A protein surface crowded with lysines and carboxylates is an awkward thing for an antibody to hold. Charged groups are already well solvated, so a binder must replace the water it displaces with well-placed polar partners while finding what little nonpolar surface there is to cover. The site considered here, on an ATP-cone domain-containing protein from the Patescibacteria group, poses this problem across short strands, loops and the start of a helix.

Target sequence: MYKVEKKDGTLEDFDRGKIINGAARAGASPEEAEKIADAIETWLPTAAKDNVVNSMVIRTKGLEVFRSLNPEAAAKFESYKKPEA

Starting antibody Fv: VH: DVQLQESGPSLVKPSQTLSLTCSVTGDSIRDGSRSWIRKFPGNRLEYMGFVNFEGESYYNPSLKSRISITRDTSKNQYYLDLNSVTTEDTATYYCANRMLRYWGQGTLVTVSA VL: DIVLTQSPATLSVTPGNSVSLSCRASQSVSDKLHWYQQKSHESPRLLIKYASERESGIPSRFSGSGSGTDFTLSINSVETEDFGMYFCQQGRSSPLTFGGGTKLEIK

All structures and effects described here are model-based predictions, and none has been checked by experiment. Numbering runs sequentially along each chain rather than following an antibody scheme. Antibody residues are marked heavy or light, and all others belong to the target. Each mutant is built on, and compared with, the running best. This is initially the starting Fv, which cannot be placed reliably on the target.

## Mutant 1

The combination of heavy D27W and S28W in CDR-H1 with heavy E56W in CDR-H2 is predicted to hurt binding. Large aromatic rings replace carboxylates and a small hydroxyl group, yet no dependable binding geometry emerges. Tryptophan can bury considerable surface, but only where there is a complementary place for it. The mutations are discarded.

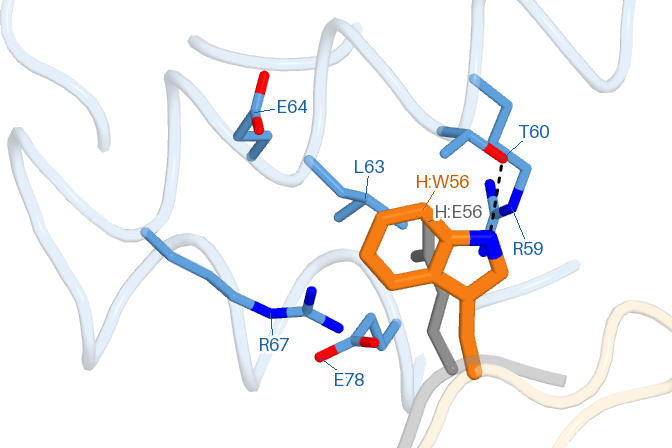
Heavy E56W, with the old binder laid onto the new pose, near target R59, L63, E64 and R67; in close-ups the old side chain is gray, the new one orange and target residues blue. Dashes in these pictures mark polar contacts in a single prediction; the text counts only contacts that most of the models share.

## Mutant 2

Heavy R30F with heavy S33V is expected to destabilize the complex. Both mutations make CDR-H1 more hydrophobic, removing a positive charge and a hydroxyl group. Those could be costly losses against a polar site, but the pose is uncertain before and after, so no particular contact can be blamed. Neither is kept.

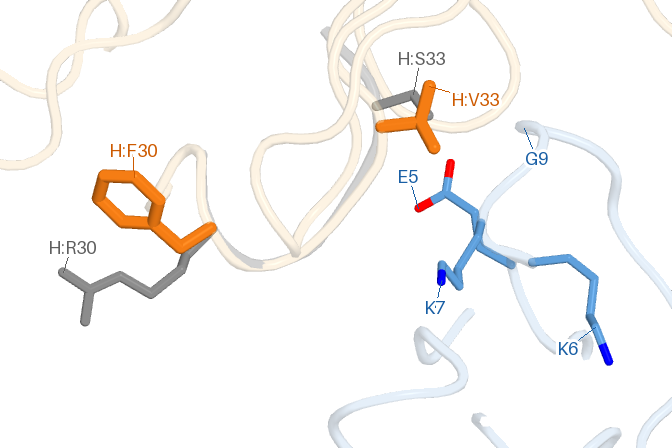
Heavy S33V and R30F with target E5, K6, K7 and G9.

## Mutant 3

With heavy G32H and heavy R101H, the modelled grip on the target neither tightens nor loosens appreciably. One histidine adds bulk at a flexible CDR-H1 glycine, and the other replaces a CDR-H3 cation with a mostly neutral ring. The antibody's placement remains unresolved, and the running best stands.

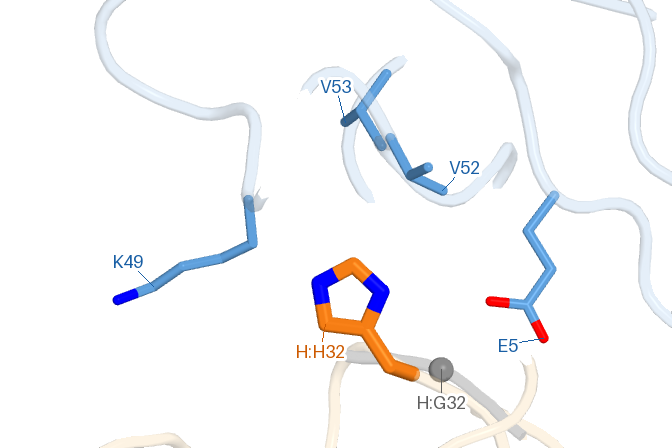
Heavy G32H with target E5, K49, V52 and V53.

## Mutant 4

Engineering in heavy R34W, heavy R98T and light G91S gives the target a looser predicted partner. Arginines disappear from CDR-H1 and CDR-H3, while CDR-L3 gains a small polar side chain. Less positive charge might suit the target's acidic groups poorly, although without a trustworthy pose this is conjecture. All three are dropped.

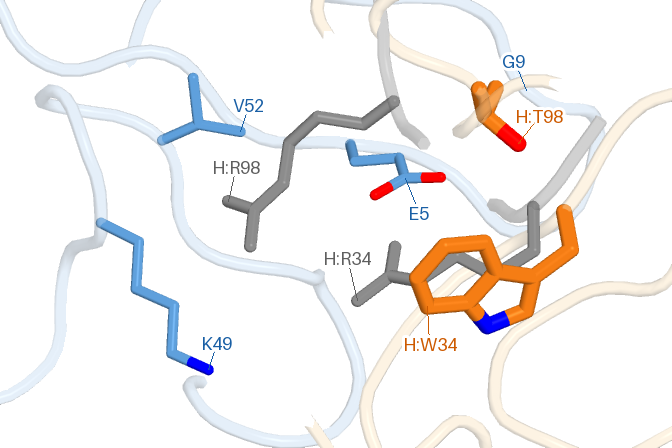
Heavy R98T and R34W with target E5, G9, K49 and V52.

## Mutant 5

The variant carrying heavy S28K and heavy F53I shows a loss of predicted affinity. It adds a cation to CDR-H1 and exchanges a flat CDR-H2 ring for a branched aliphatic group. No reliable contacts are available to separate these effects, and the pair is set aside.

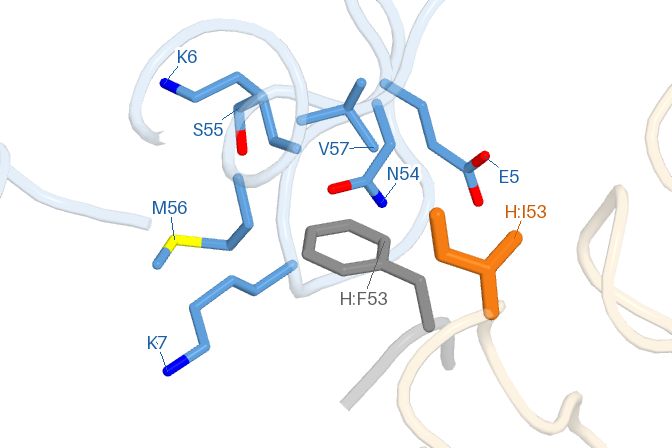
Heavy F53I with target E5, K6, K7, N54 and M56.

## Mutant 6

As far as computed binding goes, heavy D31T is detrimental. Threonine keeps some hydrogen-bonding ability in CDR-H1 but lacks the charge of aspartate. Because the mutation is made alone, it suggests that the carboxylate is useful, though the ill-defined pose identifies no partner. Heavy D31 stays.

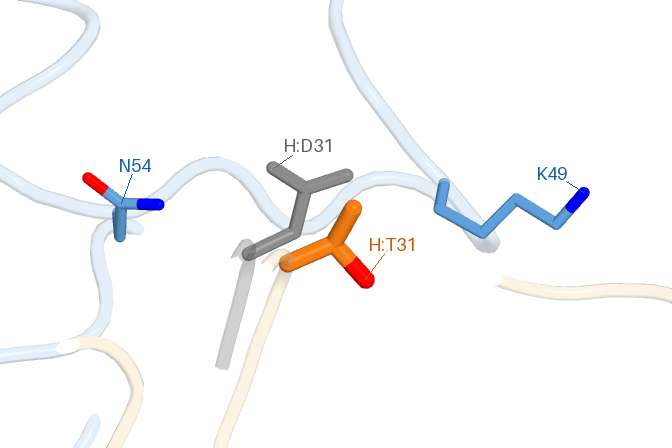
Heavy D31T with target K49 and N54.

## Mutant 7

Heavy S33T, evaluated alone, hurts predicted binding. The hydroxyl group survives, and only a methyl group is added. Together with the valine of mutant 2, this hints that the CDR-H1 position has little room for a β-branched residue, but neither mutant docks clearly enough to show a clash. Serine is retained.

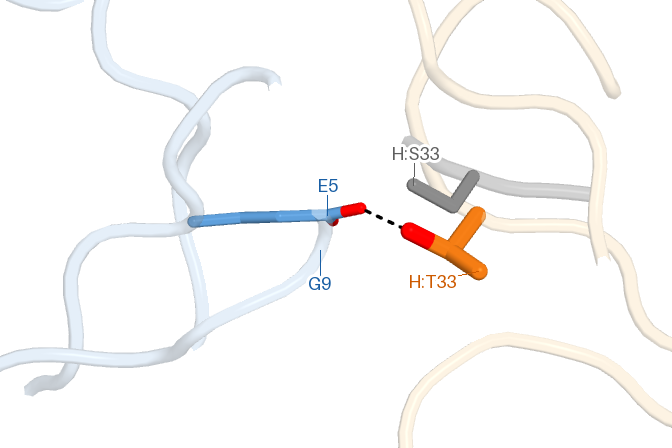
Heavy S33T with target E5 and G9.

## Mutant 8

The computed outcome of heavy G26E with heavy D31L is a less stable complex. CDR-H1 gains a carboxylate at one position and loses one at another, and the binding mode is still undefined. The result fits a preference for aspartate at heavy 31, although replacing the glycine may also contribute. Neither mutation is carried forward.

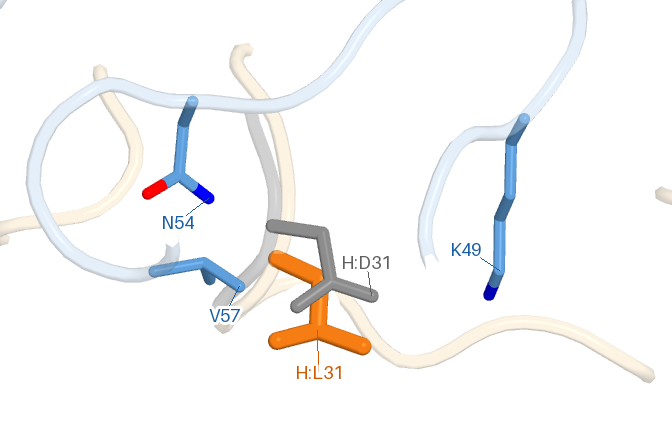
Heavy D31L with target K49, N54 and V57.

## Mutant 9

The predicted grip of the heavy F50L variant tightens. The antibody now adopts a credible pose, with the CDR-H2 leucine grazing the target's K7, D8 and G9 turn. Elsewhere, heavy D31 forms a salt bridge with K49, heavy R98 with E5 and heavy R101 with D50.

The leucine itself makes so little contact that its benefit is probably indirect, perhaps letting the surrounding loops settle in this sequence context. This mutant becomes the running best.

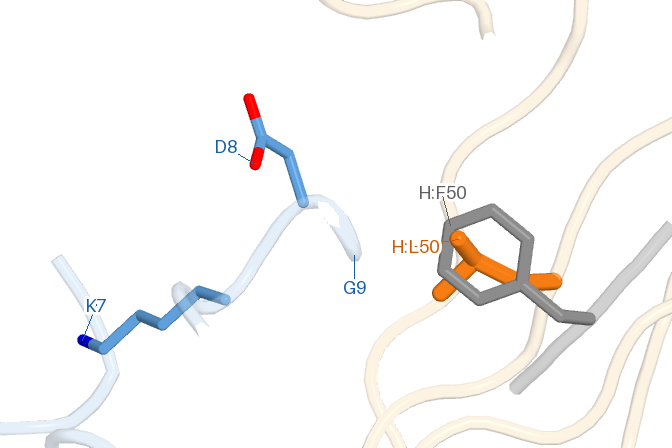
Heavy F50L with target K7, D8 and G9.

## Mutant 10

With heavy G32T and heavy R101K, the target is expected to find the antibody a much tighter partner. Heavy G32 only brushes E5, and the threonine replacing it has no persistent target contact. Heavy K101 preserves the salt bridge that arginine makes with D50.

The larger changes are nearby. Heavy D31 now rests against M56, heavy L50 settles on G9, and heavy R98 hydrogen-bonds to the G9 backbone. The salt bridges from heavy D31 to K49 and from heavy R98 to E5 are lost, as is the bond from the heavy S33 backbone to E5. A closer fit may outweigh exposed ion pairs, but neither mutation can be credited alone. Both enter the running best.

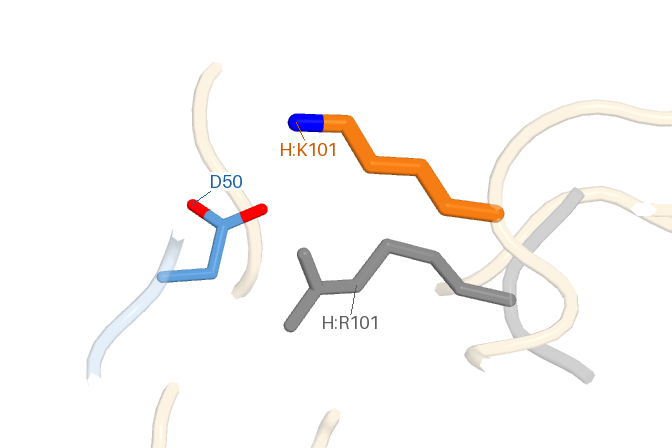
Heavy R101K with target D50.

## Mutant 11

Heavy S33G combined with heavy L50F gives a predicted affinity loss. Glycine bonds to E5 through its backbone, replacing the serine's hydrogen bond, and the restored phenylalanine covers D8 as well as G9.

The pose shifts. Heavy D27 pairs with K49, heavy T32 hydrogen-bonds to E5 and heavy E54 lies against K7. However, heavy D31 leaves M56, heavy M99 leaves L11, and light D31 loses its salt bridge with K3. The new contacts apparently fail to repay these losses, and the pair is not adopted.

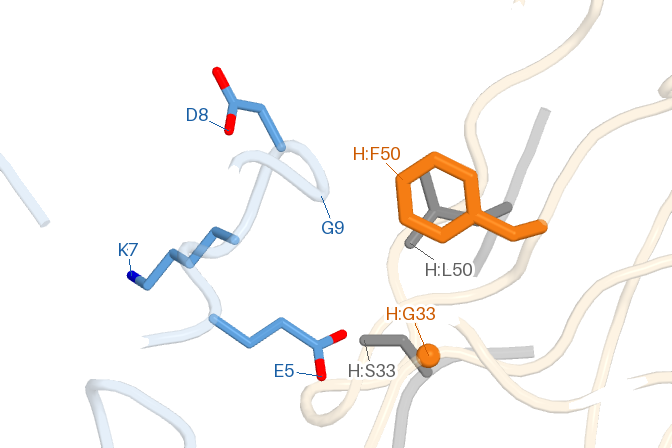
Heavy L50F and S33G with target E5, K7, D8 and G9.

## Mutant 12

For modelled binding, heavy L50N with light L96Y is strongly detrimental. Beforehand, heavy L50 sits on G9 and light L96, in CDR-L3, lightly touches G9 and T10. Afterwards the antibody has no reliable pose at all. A polar amide and a bulky phenol may be poor replacements for leucines that meet the same tight turn, though their effects cannot be separated. Both are rejected.

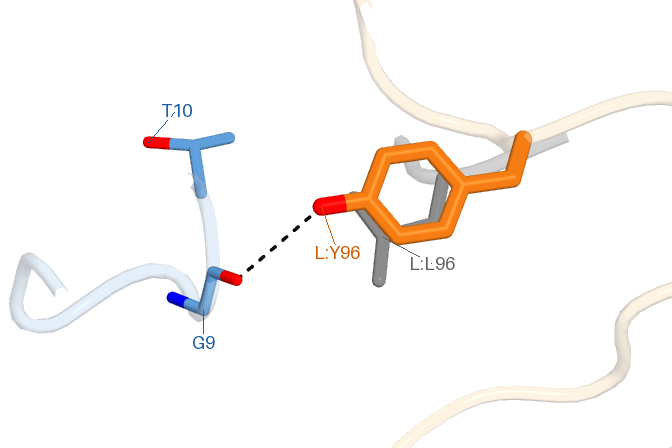
Light L96Y with target G9 and T10.

## Mutant 13

Heavy L50F on its own is predicted to hurt binding severely. The ring again extends the contact from G9 to D8, while heavy D27 gains K49 and heavy E54 packs against K7. Lost are the packing of heavy D31 on M56, that of heavy N52 on K7, and the salt bridge between light D31 and K3.

In this background the larger ring seems to disturb the fit elsewhere. Mutant 11 fares less badly, which suggests that heavy S33G softens the penalty. Leucine remains in the running best.

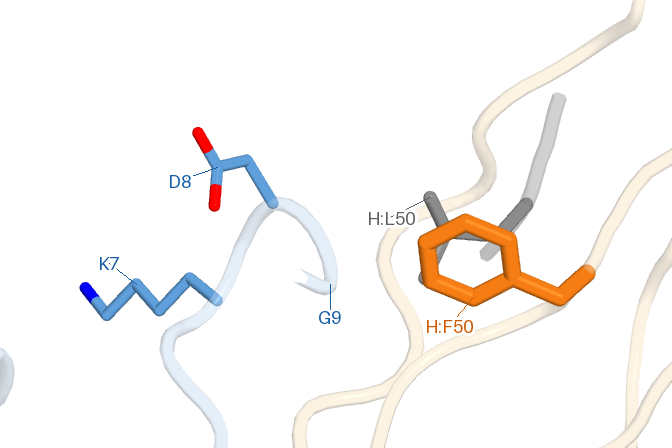
Heavy L50F with target K7, D8 and G9.

## Mutant 14

Heavy F53L leaves the computed stability of the complex about unchanged. The phenylalanine spans E5, K6, K7, N54 and M56, whereas leucine reaches only N54 and M56. Neighbours adjust: heavy L50 moves from G9 to D8, heavy N52 moves from K7 to M56, and heavy D31 releases M56. Nonpolar cover around M56 may matter more than the ring's full reach. With no clear gain, phenylalanine is kept.

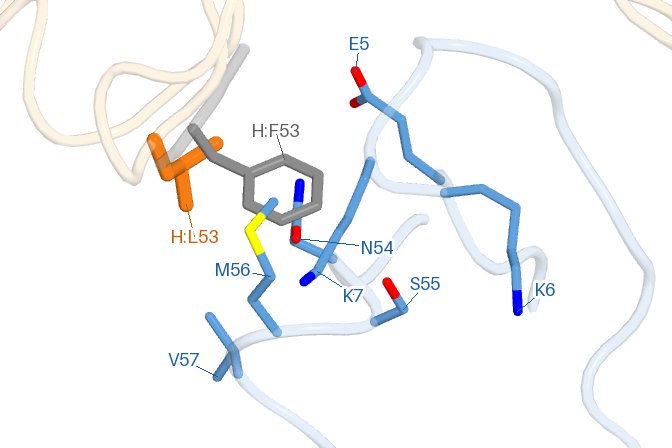
Heavy F53L with target E5, K6, K7, N54 and M56.

## Mutant 15

The expected grip loosens with heavy S28D, heavy E54V and light R92Q. Heavy 28 makes no lasting contact as either residue. In CDR-H2, valine touches K7 and M56 but cannot reproduce the glutamate's salt bridge with K7. Light R92 skims T10, L11 and E12, while glutamine skims only T10.

Heavy D31 trades M56 for a salt bridge with K49, the heavy S33 backbone bonds to E5, and light S94 meets D8. Heavy L50 and M99 lose G9 and L11, respectively. The missing K7 ion pair is a plausible cost, but it is not isolated. The running best is unchanged.

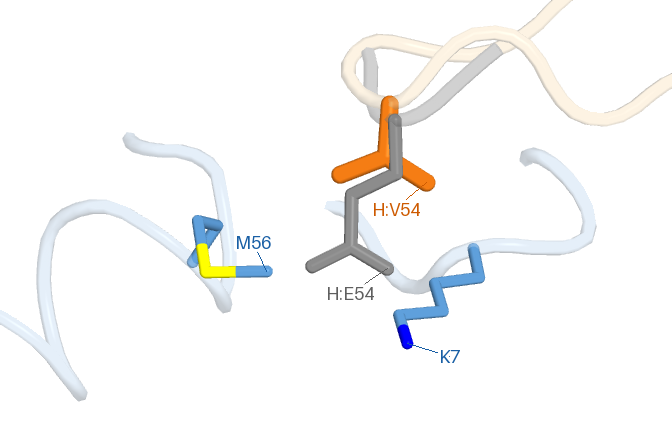
Heavy E54V with target K7 and M56.

## Mutant 16

If heavy L50F, heavy M99I and light P95I are introduced together, the target gains a tighter predicted partner. Phenylalanine once more covers D8 and G9. In CDR-H3, methionine lies against L11 and V52, whereas isoleucine contacts D50. Light 95 has no stable target contact before or after.

Heavy D27 pairs with K49, heavy E54 packs against K7, and heavy Y58 bonds to the K7 backbone. Heavy R98 loses its packing on E5 and L11, and light D31 loses K3. Since heavy L50F alone is strongly unfavorable, one or both isoleucines evidently compensate, perhaps by reshaping the neighbouring loops. The contacts do not reveal how. All three mutations are carried forward.

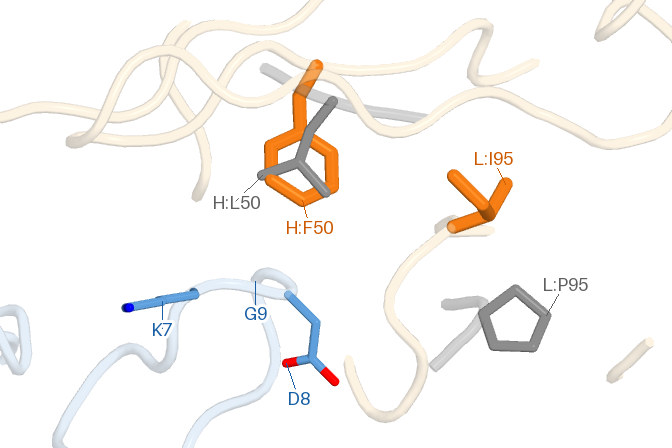
Heavy L50F and light P95I with target K7, D8 and G9.

## Mutant 17

The heavy S28D and S33G variant shows a gain in predicted affinity. The new aspartate just reaches K49, where serine has no steady contact, and glycine replaces the serine's hydrogen bond to E5 with a backbone bond. Heavy D31 regains its K49 salt bridge, heavy T32 bonds to E5, and heavy R98 packs against E5 again.

Removing a side chain may let CDR-H1 close around E5, while extra negative charge suits K49. Each mutation has also appeared in an unfavorable combination, so context matters. Both join the running best.

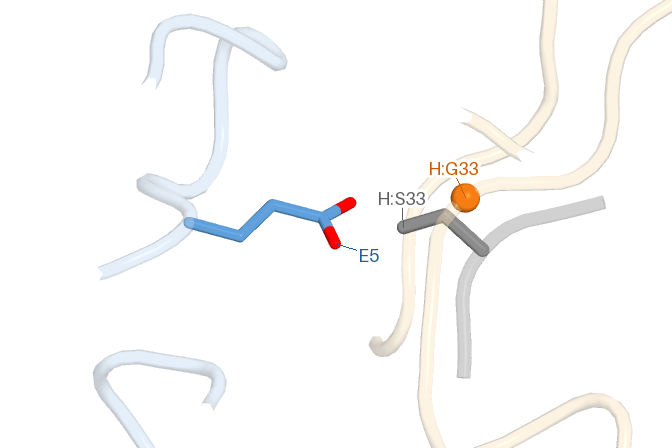
Heavy S33G with target E5.

## Mutant 18

As far as predicted binding goes, heavy Y58N is roughly neutral. The CDR-H2 tyrosine bonds to the K7 backbone and lies against K7 and D8, whereas asparagine only grazes K7. The contacts do not explain why this loss costs so little. Tyrosine is retained.

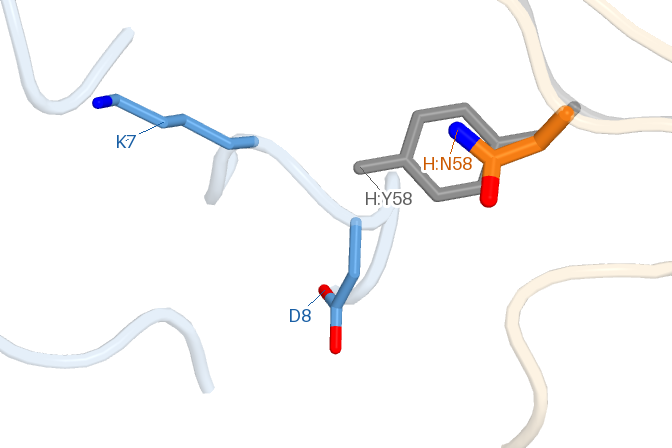
Heavy Y58N with target K7 and D8.

## The resulting design

Mutant 17 is the best design overall, with a confidently modelled interface and far better predicted binding than the start. It carries heavy S28D, G32T, S33G, M99I and R101K, plus light P95I. Heavy 50 has returned to phenylalanine.

Final sequence: VH: DVQLQESGPSLVKPSQTLSLTCSVTGDDIRDTGRSWIRKFPGNRLEYMGFVNFEGESYYNPSLKSRISITRDTSKNQYYLDLNSVTTEDTATYYCANRILKYWGQGTLVTVSA VL: DIVLTQSPATLSVTPGNSVSLSCRASQSVSDKLHWYQQKSHESPRLLIKYASERESGIPSRFSGSGSGTDFTLSINSVETEDFGMYFCQQGRSSILTFGGGTKLEIK

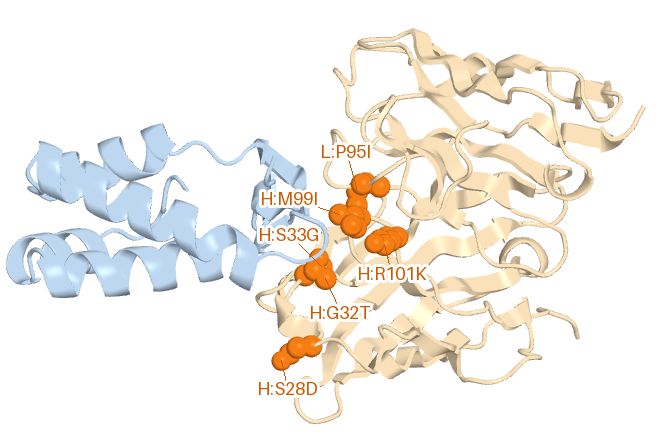
The whole final complex, with the target pale blue, the binder pale orange and side chains that differ from the start as orange spheres.

## What the target wants

The predictions favor complementary charges across the site: carboxylates at heavy 27 and 31 for K49, another at heavy 54 for K7, and a cation at heavy 101 for D50. Target E5 takes hydrogen bonds from heavy T32 and the backbone of heavy G33. Exposed target backbone also finds partners, with heavy N52 and Y58 bonding to K7, heavy D31 to N54, heavy R98 to G9, light S94 to D8 and light K32 to L11.

Packing comes from heavy F50 over D8 and G9, heavy F53 beside M56, and light Y50 against K3. Heavy 53 tolerates leucine and heavy 58 tolerates asparagine. Heavy 50 appears to need a hydrophobic residue sized to its surroundings, with phenylalanine overtaking leucine only when accompanied by heavy I99 and light I95.

The predictions disfavor β-branching at heavy 33, removal of the heavy 31 carboxylate and indiscriminate addition of aromatics. Combinations that strip the charge from heavy 54 or 98, or pair a polar heavy 50 with a bulky light 96, also fare poorly. Above all, they favor judging each side chain together with its neighbours, since a residue that makes more contacts can still worsen the overall fit.